# A nanobody against an HPt domain

Our target is an HPt domain-containing protein from a Planctomycetota bacterium. The site is a largely helical surface that mixes hydrophobic and charged side chains.

Here is the target, possibly one domain of a larger protein: MRAPAYRTLQGHIMRELIHPQTLQQLIDAVGIESTHEIADALKQTLIDFRDALPNMNAEEMGKRAHALKGSTSYLGTEALQQRAIAADTAHKDGDEALMREQLQALAALVDPSLAALDQALKDNSPP

And here is our starting nanobody: DVQLQASGGGSVQAGGSLRLSCVASQNIDFFLNLGWYRQVPGSQRERVALISSFSTRYAGSVEGRFTISRDNAKNSIYLQMNNLKPEDSAVYYCRALGPRIYWGQGTQVTVSS

Structure prediction before any mutation:
Amino acid sequence: MRAPAYRTLQGHIMRELIHPQTLQQLIDAVGIESTHEIADALKQTLIDFRDALPNMNAEEMGKRAHALKGSTSYLGTEALQQRAIAADTAHKDGDEALMREQLQALAALVDPSLAALDQALKDNSPP
Amino acid sequence: DVQLQASGGGSVQAGGSLRLSCVASQNIDFFLNLGWYRQVPGSQRERVALISSFSTRYAGSVEGRFTISRDNAKNSIYLQMNNLKPEDSAVYYCRALGPRIYWGQGTQVTVSS
């Protein structure tokens, strides 16, 4: 099996959403079944965040950006993590407008990122 | 480098109460969730309760009797166990879910009739 070059037209899109080496490192460390449990927990966290975002104030947004920076780091959800890092940085810089923009962009990426994660996990599962 | 230290187990009569504590070596917002699991000899560990930043969940057999809570300032979670039954006797483990699965050492809970 070739090392982690993407092999399909959708591989470029998946690489921007999912960093395959980070995902593989988690699978190697805890096994595929535990990785699914971690993925399910991240999925619930992201859905809860997206649903809560329209009613968050700036203080809540800052706390969530910081937490999401950490929680999106484990599974290779790279596009989500980039948005969380940018939002956390904007919060620390006092740039509320940029923080809101980055968190809204993060929320818009939830569904495609989770679909890409689900597909990447299927590609690593036994038949 | 993540350490979880569980405590608070012991022996009680049926109907009694115990409170378990679990202290993490870092800020618990780092984890996706934390929780309590229990195991009797010869069985798999079973989930008892989970807590995240947004919600709690309980096994059906303990719902209404057990309460999980968190104190971010102390990097801790707790399990308040009320109306204990002999069936609750087990080794209880604290677990944190993050970039790995982290387990604390077990603490024995024994409920006598």

Numbering runs sequentially along each chain, without an antibody scheme. All structures and outcomes here are computational predictions, not measured results.

At the outset, the binder's CDR1 rests against the target's Ala41, Leu42, Ser71 and Tyr74. CDR2 meets Asp48, Phe49 and Arg64, while CDR3 reaches Glu37, Ile38 and Tyr74. Every mutation is in the binder, and each variant is compared with the baseline, our best design so far.

## Leucine in place of Ser52

We begin in CDR2, where Ser52 has no steady target contact. Relative to the baseline, leucine seems to disfavor complex formation in the model. It only grazes the target's Gln44, so it probably brings a greasy group into polar surroundings for little return.

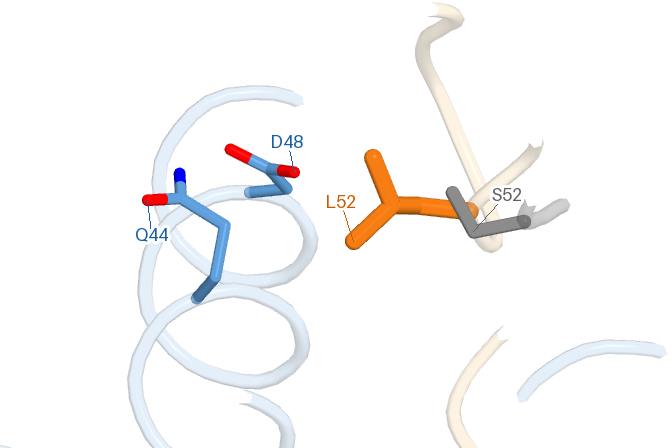
Leucine in place of Ser52 near Gln44 and Asp48, with the old side chain gray, the new one orange and target residues blue. Here and below, any dashes link polar atoms that lie close in one sampled model; a bond that most other predictions lack is treated as absent in the text.

## Tryptophan in place of Phe30

Phe30, in CDR1, lies against the target's Tyr74 and hydrogen-bonds to it through the backbone. Here's what tryptophan does: it leaves predicted affinity about the same. Both contacts persist, so the larger ring apparently adds nothing useful. We keep phenylalanine.

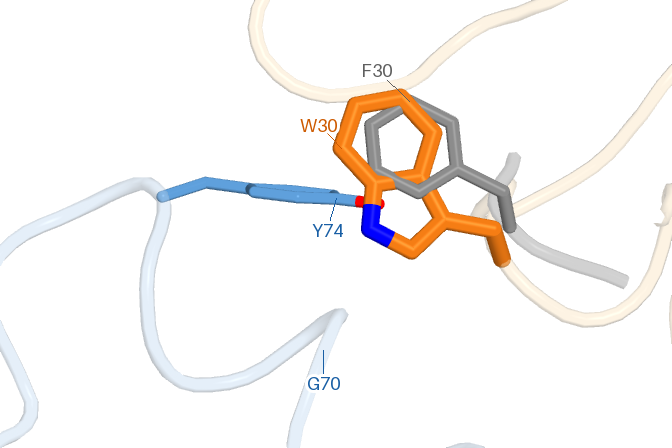
Tryptophan in place of Phe30, with the target's Gly70 and Tyr74.

## Arginine in place of Ser53

Ser53, in CDR2, just brushes the target's Arg64. The predicted call on arginine: far worse. The model cannot place the binder confidently, perhaps because two positive charges would sit side by side.

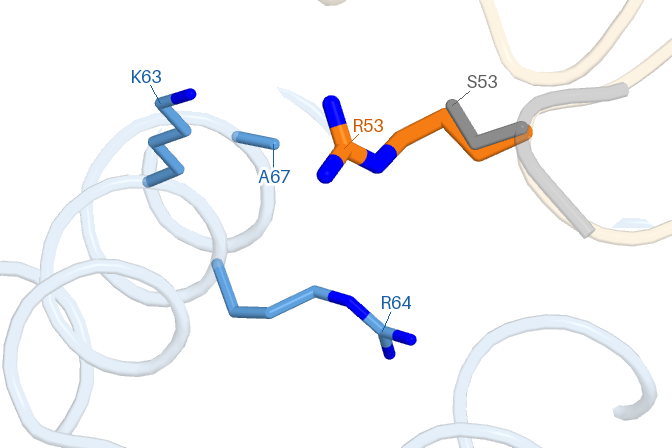
Arginine in place of Ser53, with the target's Lys63, Arg64 and Ala67.

## Methionine in place of Leu34, lysine in place of Arg95

Leu34, in CDR1, has no steady target contact, while Arg95, in CDR3, forms a salt bridge with the target's Glu37. Together, the mutations are predicted to favor complex formation, and they enter the baseline.

Lysine keeps the bridge, and methionine stays off the interface. The binder's Phe30 shifts its packing from the target's Tyr74 to His66. These contacts don't explain the gain, and we cannot credit either mutation alone.

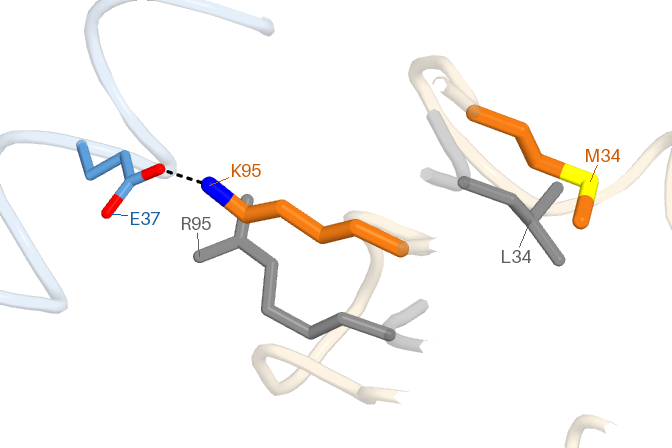
Lysine in place of Arg95 and methionine in place of Leu34, with the target's Glu37.

## Methionine in place of Ser53, tyrosine in place of Leu97

Ser53 skims the target's Arg64, and Leu97, in CDR3, leans on Glu37. What does this pair do? It lowers predicted affinity.

Yet methionine packs against Arg64, and tyrosine hydrogen-bonds to Glu37 while reaching Ile38 and Ala41. The binder's Ser55 gains a hydrogen bond to the target's Asp48, though Phe30 leaves His66. More contacts need not mean a better design.

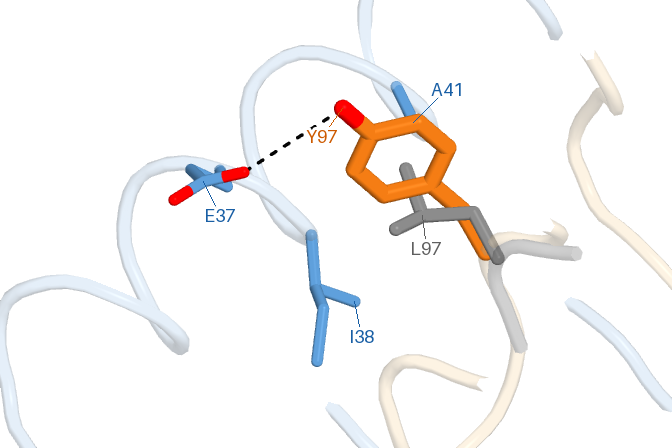
Tyrosine in place of Leu97, with the target's Glu37, Ile38 and Ala41.

## Tyrosine in place of Asn33, arginine in place of Lys95

Asn33, in CDR1, grazes the target's Ala41, and Lys95 pairs with Glu37. The computed call: far worse, with no reliable binding arrangement. Arginine served at position 95 in the starting design, so crowding by tyrosine is the likelier cause, though it isn't tested alone.

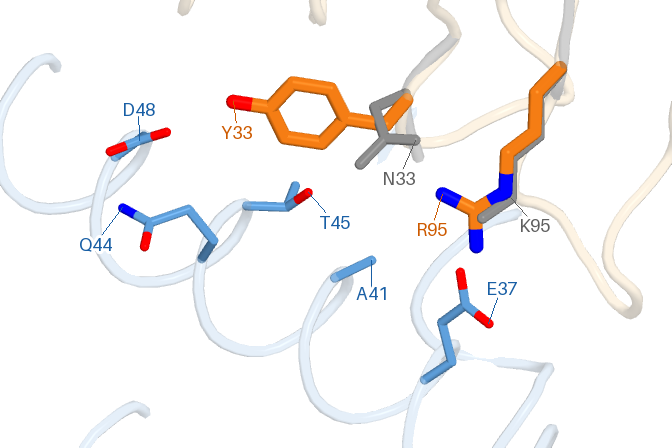
Tyrosine in place of Asn33 and arginine in place of Lys95, overlaid on the earlier pose near the target's Glu37, Ala41 and Thr45.

## Tyrosines in place of Leu32 and Phe54

Leu32, in CDR1, nestles against the target's Ala41, Leu42, Thr45 and Tyr74. Phe54, in CDR2, contacts Asp48, Phe49, Ala52, Met56 and Arg64. Relative to the baseline, the two tyrosines seem to strongly disfavor the modelled complex. No convincing pose emerges. Both sites look snug, so an added ring or hydroxyl may not fit.

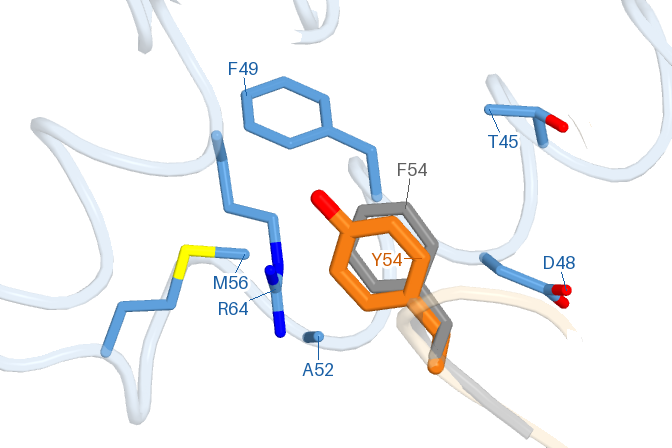
Tyrosine in place of Phe54, overlaid on the earlier pose among the target's Asp48, Phe49, Met56 and Arg64.

## Glutamine in place of Ser53, lysine in place of Gly98

Ser53 lightly touches the target's Arg64, as Gly98, in CDR3, does Ile38 and Tyr74. Here's what these mutations do: they lower expected affinity.

Neither new side chain finds a steady partner, and the binder shifts. Its Phe54 gains the target's Ala67, but Phe30 loses His66 and its hydrogen bond to Tyr74, and Leu32 loses Ala41. Lysine may need room that glycine doesn't.

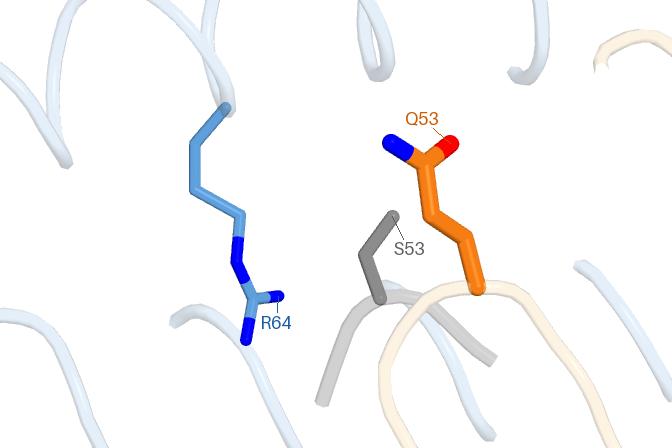
Glutamine in place of Ser53, with the target's Arg64.

## Tyrosine in place of Ser53

Again we start from serine's glancing contact with the target's Arg64. The predicted call on tyrosine: better, and it joins the baseline. The ring packs against Arg64, plausibly because an aromatic face suits arginine's flat, positive end. Bulk alone therefore seems unlikely to explain the earlier arginine result.

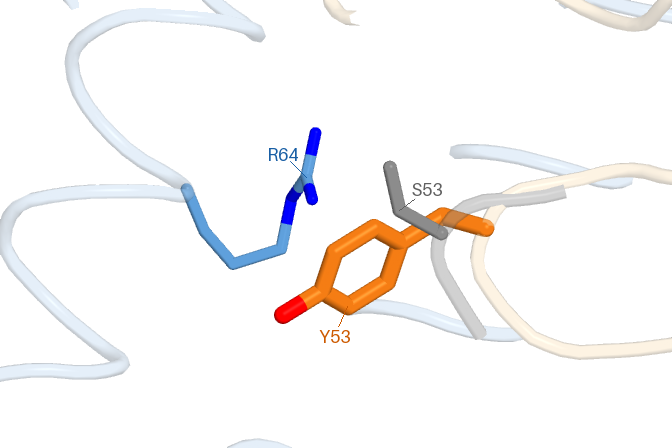
Tyrosine in place of Ser53, with the target's Arg64.

## Threonine in place of Leu97, alanine in place of Gly98

Leu97 rests on the target's Glu37, and Gly98 skims Ile38 and Tyr74. Against the baseline, this pair is predicted to disfavor complex formation.

Threonine touches Ala41 instead, and alanine has no steady partner. The binder's Leu32 gains a backbone hydrogen bond to the target's Thr45, but Phe30's bond and Leu32's packing with Tyr74 disappear, as does Ile101's contact with the target's Ser34. Reshaping CDR3 may unsettle neighboring CDR1.

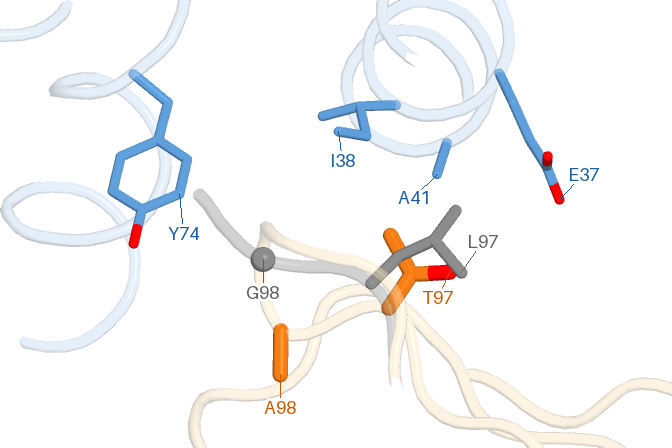
Threonine in place of Leu97 and alanine in place of Gly98, with the target's Glu37, Ile38, Ala41 and Tyr74.

## Valine in place of Leu32, asparagine in place of Ser52

Leu32 sits against the target's Ala41, Leu42, Thr45 and Tyr74, while Ser52 has no steady partner. Here's what the pair does: it raises predicted affinity, giving us a new baseline.

Valine packs against Ala41, Leu42, Ser71 and Tyr74, with backbone hydrogen bonds to Thr45 and Tyr74. Asparagine hydrogen-bonds to Thr45 and Asp48. The binder's Phe30, Ser55 and Arg57 also gain contacts with the target's Tyr74, Asp48 and Gln44, respectively. The shorter valine may let the backbone approach, while asparagine supplies polar partners that leucine at position 52 cannot.

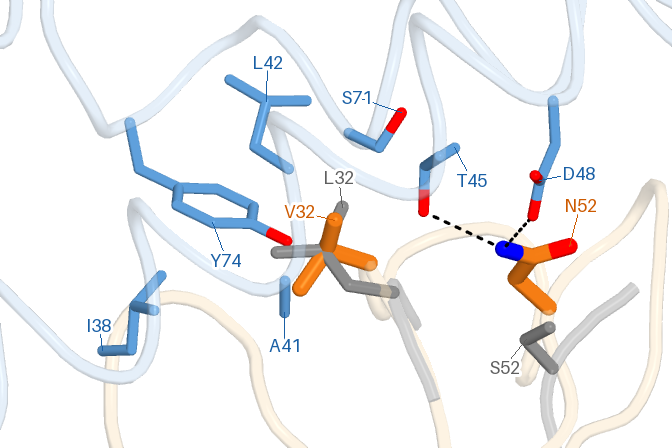
Valine in place of Leu32 and asparagine in place of Ser52, with the target's Ala41, Leu42, Thr45, Asp48 and Tyr74.

## Tryptophan in place of Phe30, alanine in place of Pro99

Phe30 and CDR3's Pro99 both lie against the target's Tyr74, with Phe30 also making its backbone hydrogen bond. The computed call: no real difference, so the baseline stands.

Tryptophan keeps that bond and packs against Lys69 and Gly70, and alanine still meets Tyr74. The binder's Val32 loses its hydrogen bond to Tyr74, so gains and losses may cancel.

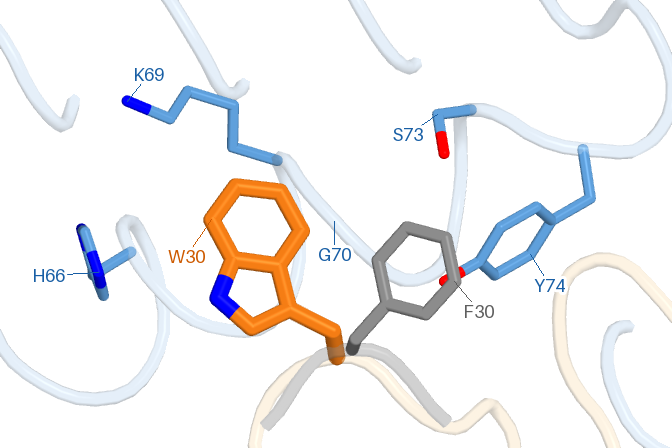
Tryptophan in place of Phe30, with the target's Lys69, Gly70 and Tyr74.

## Leucine in place of Asn52, serine in place of Tyr53

Asn52 hydrogen-bonds to the target's Thr45 and Asp48. Tyr53 packs against Arg64 and Ala67, with a backbone hydrogen bond to Arg64. Relative to the baseline, these mutations seem to strongly disfavor the predicted complex. The model finds no dependable pose, probably because CDR2 loses both the amide and the ring.

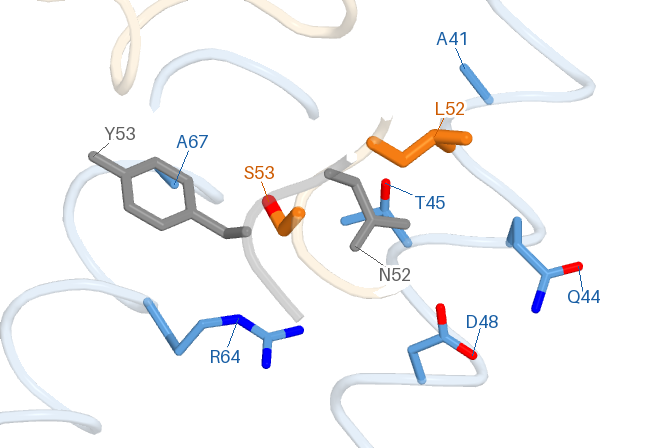
Leucine in place of Asn52 and serine in place of Tyr53, with the target's Thr45, Asp48, Arg64 and Ala67.

## Tyrosine in place of Leu97, aspartate in place of Gly98

Leu97 contacts the target's Glu37 and Ile38, and Gly98 brushes Ile38 and Tyr74. Here's the effect of the pair: predicted affinity falls sharply, and the binder's placement becomes uncertain. Aspartate may force a charge into a tight hydrophobic spot, though tyrosine could share the blame.

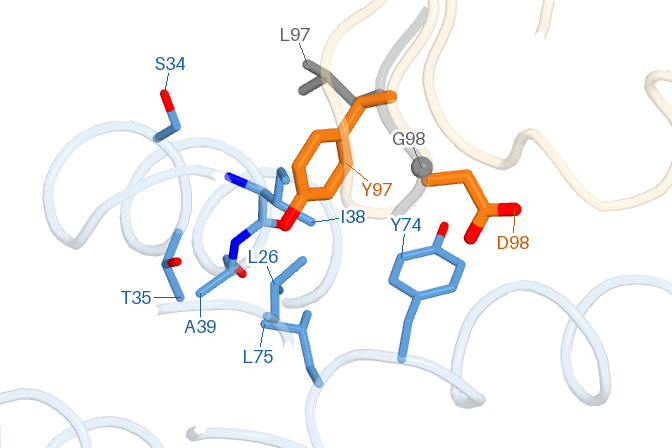
Tyrosine in place of Leu97 and aspartate in place of Gly98, overlaid on the earlier pose near the target's Ser34, Ile38 and Tyr74.

## Glycine in place of Asn52

Here we change only Asn52, the partner of the target's Thr45 and Asp48. The predicted call on glycine: far worse. It makes no steady contact, which supports a role for asparagine's hydrogen bonds, although extra loop flexibility may also hurt.

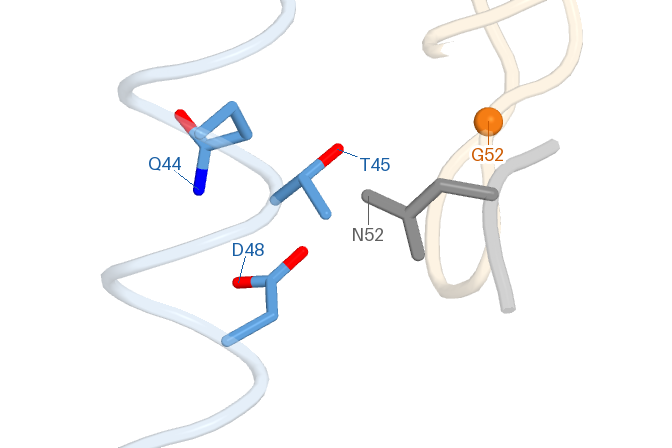
Glycine in place of Asn52, with the target's Gln44, Thr45 and Asp48.

## Leucine in place of Phe31

Phe31, in CDR1, only skims the target's Ser71 and Tyr74. Relative to the baseline, leucine seems to favor complex formation in the model, and we carry it forward. Its contacts are equally faint, and the binder's Phe30 stops packing against Tyr74, so the contacts don't explain this gain.

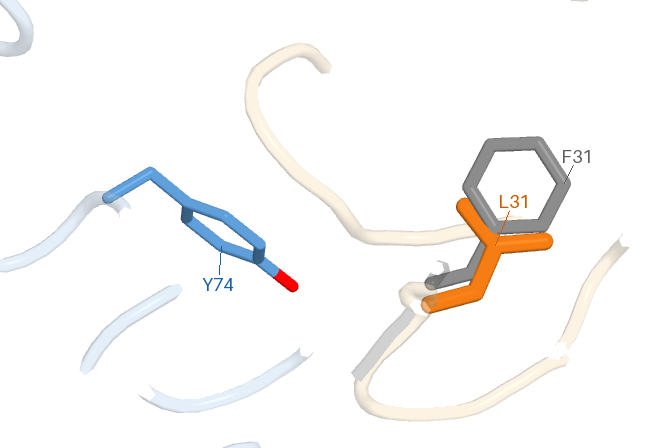
Leucine in place of Phe31, with the target's Tyr74.

## Methionine in place of Phe54

Phe54 is surrounded by the target's Thr45, Asp48, Phe49, Met56 and Arg64. Here's what methionine does: it greatly lowers predicted affinity. No trustworthy pose remains, suggesting that a flexible hydrophobic chain cannot replace the flat, rigid ring.

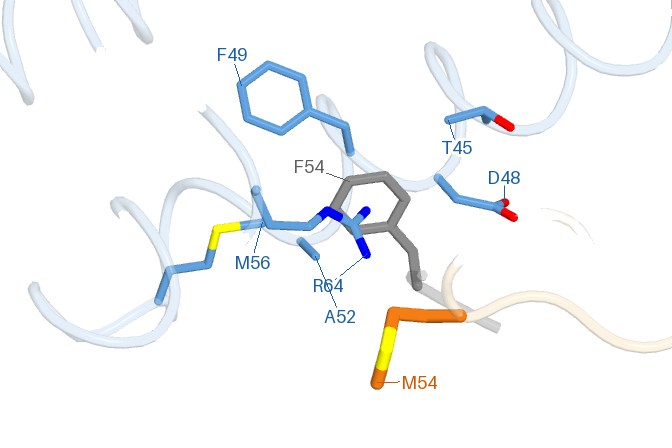
Methionine in place of Phe54, with the target's Thr45, Asp48, Phe49, Met56 and Arg64.

## What this target wants

Our best design carries Leu31, Val32, Met34, Asn52, Tyr53 and Lys95. It is predicted to bind far better than the start, with a confidently modelled interface.

Here is its sequence: DVQLQASGGGSVQAGGSLRLSCVASQNIDFLVNMGWYRQVPGSQRERVALINYFSTRYAGSVEGRFTISRDNAKNSIYLQMNNLKPEDSAVYYCKALGPRIYWGQGTQVTVSS

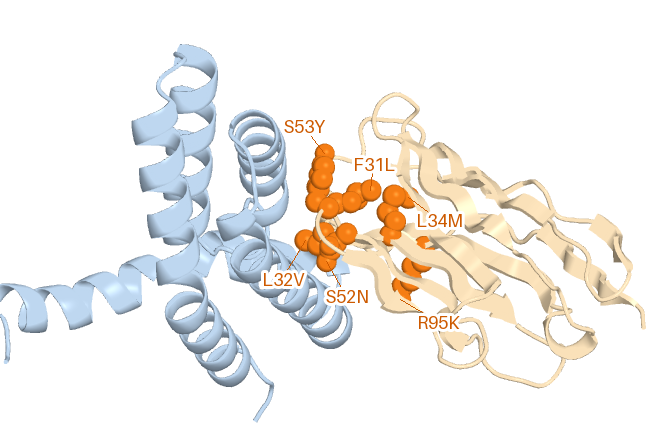
The whole final complex, with the target pale blue, the binder pale orange and the mutated side chains as orange spheres.

In CDR2, the predictions favor asparagine at 52 for the target's Thr45 and Asp48, tyrosine at 53 against Arg64, and phenylalanine at 54 beside Phe49 and Met56. The binder's Ser55 and Arg57 add a hydrogen bond and a salt bridge to Asp48.

In CDR1, they favor a compact hydrophobic residue at 32, against the target's Ala41 and Leu42, and leucine over phenylalanine at 31. Position 30 accepts either aromatic tried, keeping its backbone bond to Tyr74. In CDR3, the favored design has a positive charge at 95 for the target's Glu37, and retains Leu97 and Gly98.

The predictions argue against leucine or glycine at 52, arginine at 53 and methionine at 54. More tentatively, since these come only in pairs, they discourage tyrosine at 32, 33, 54 or 97, and any side chain at 98.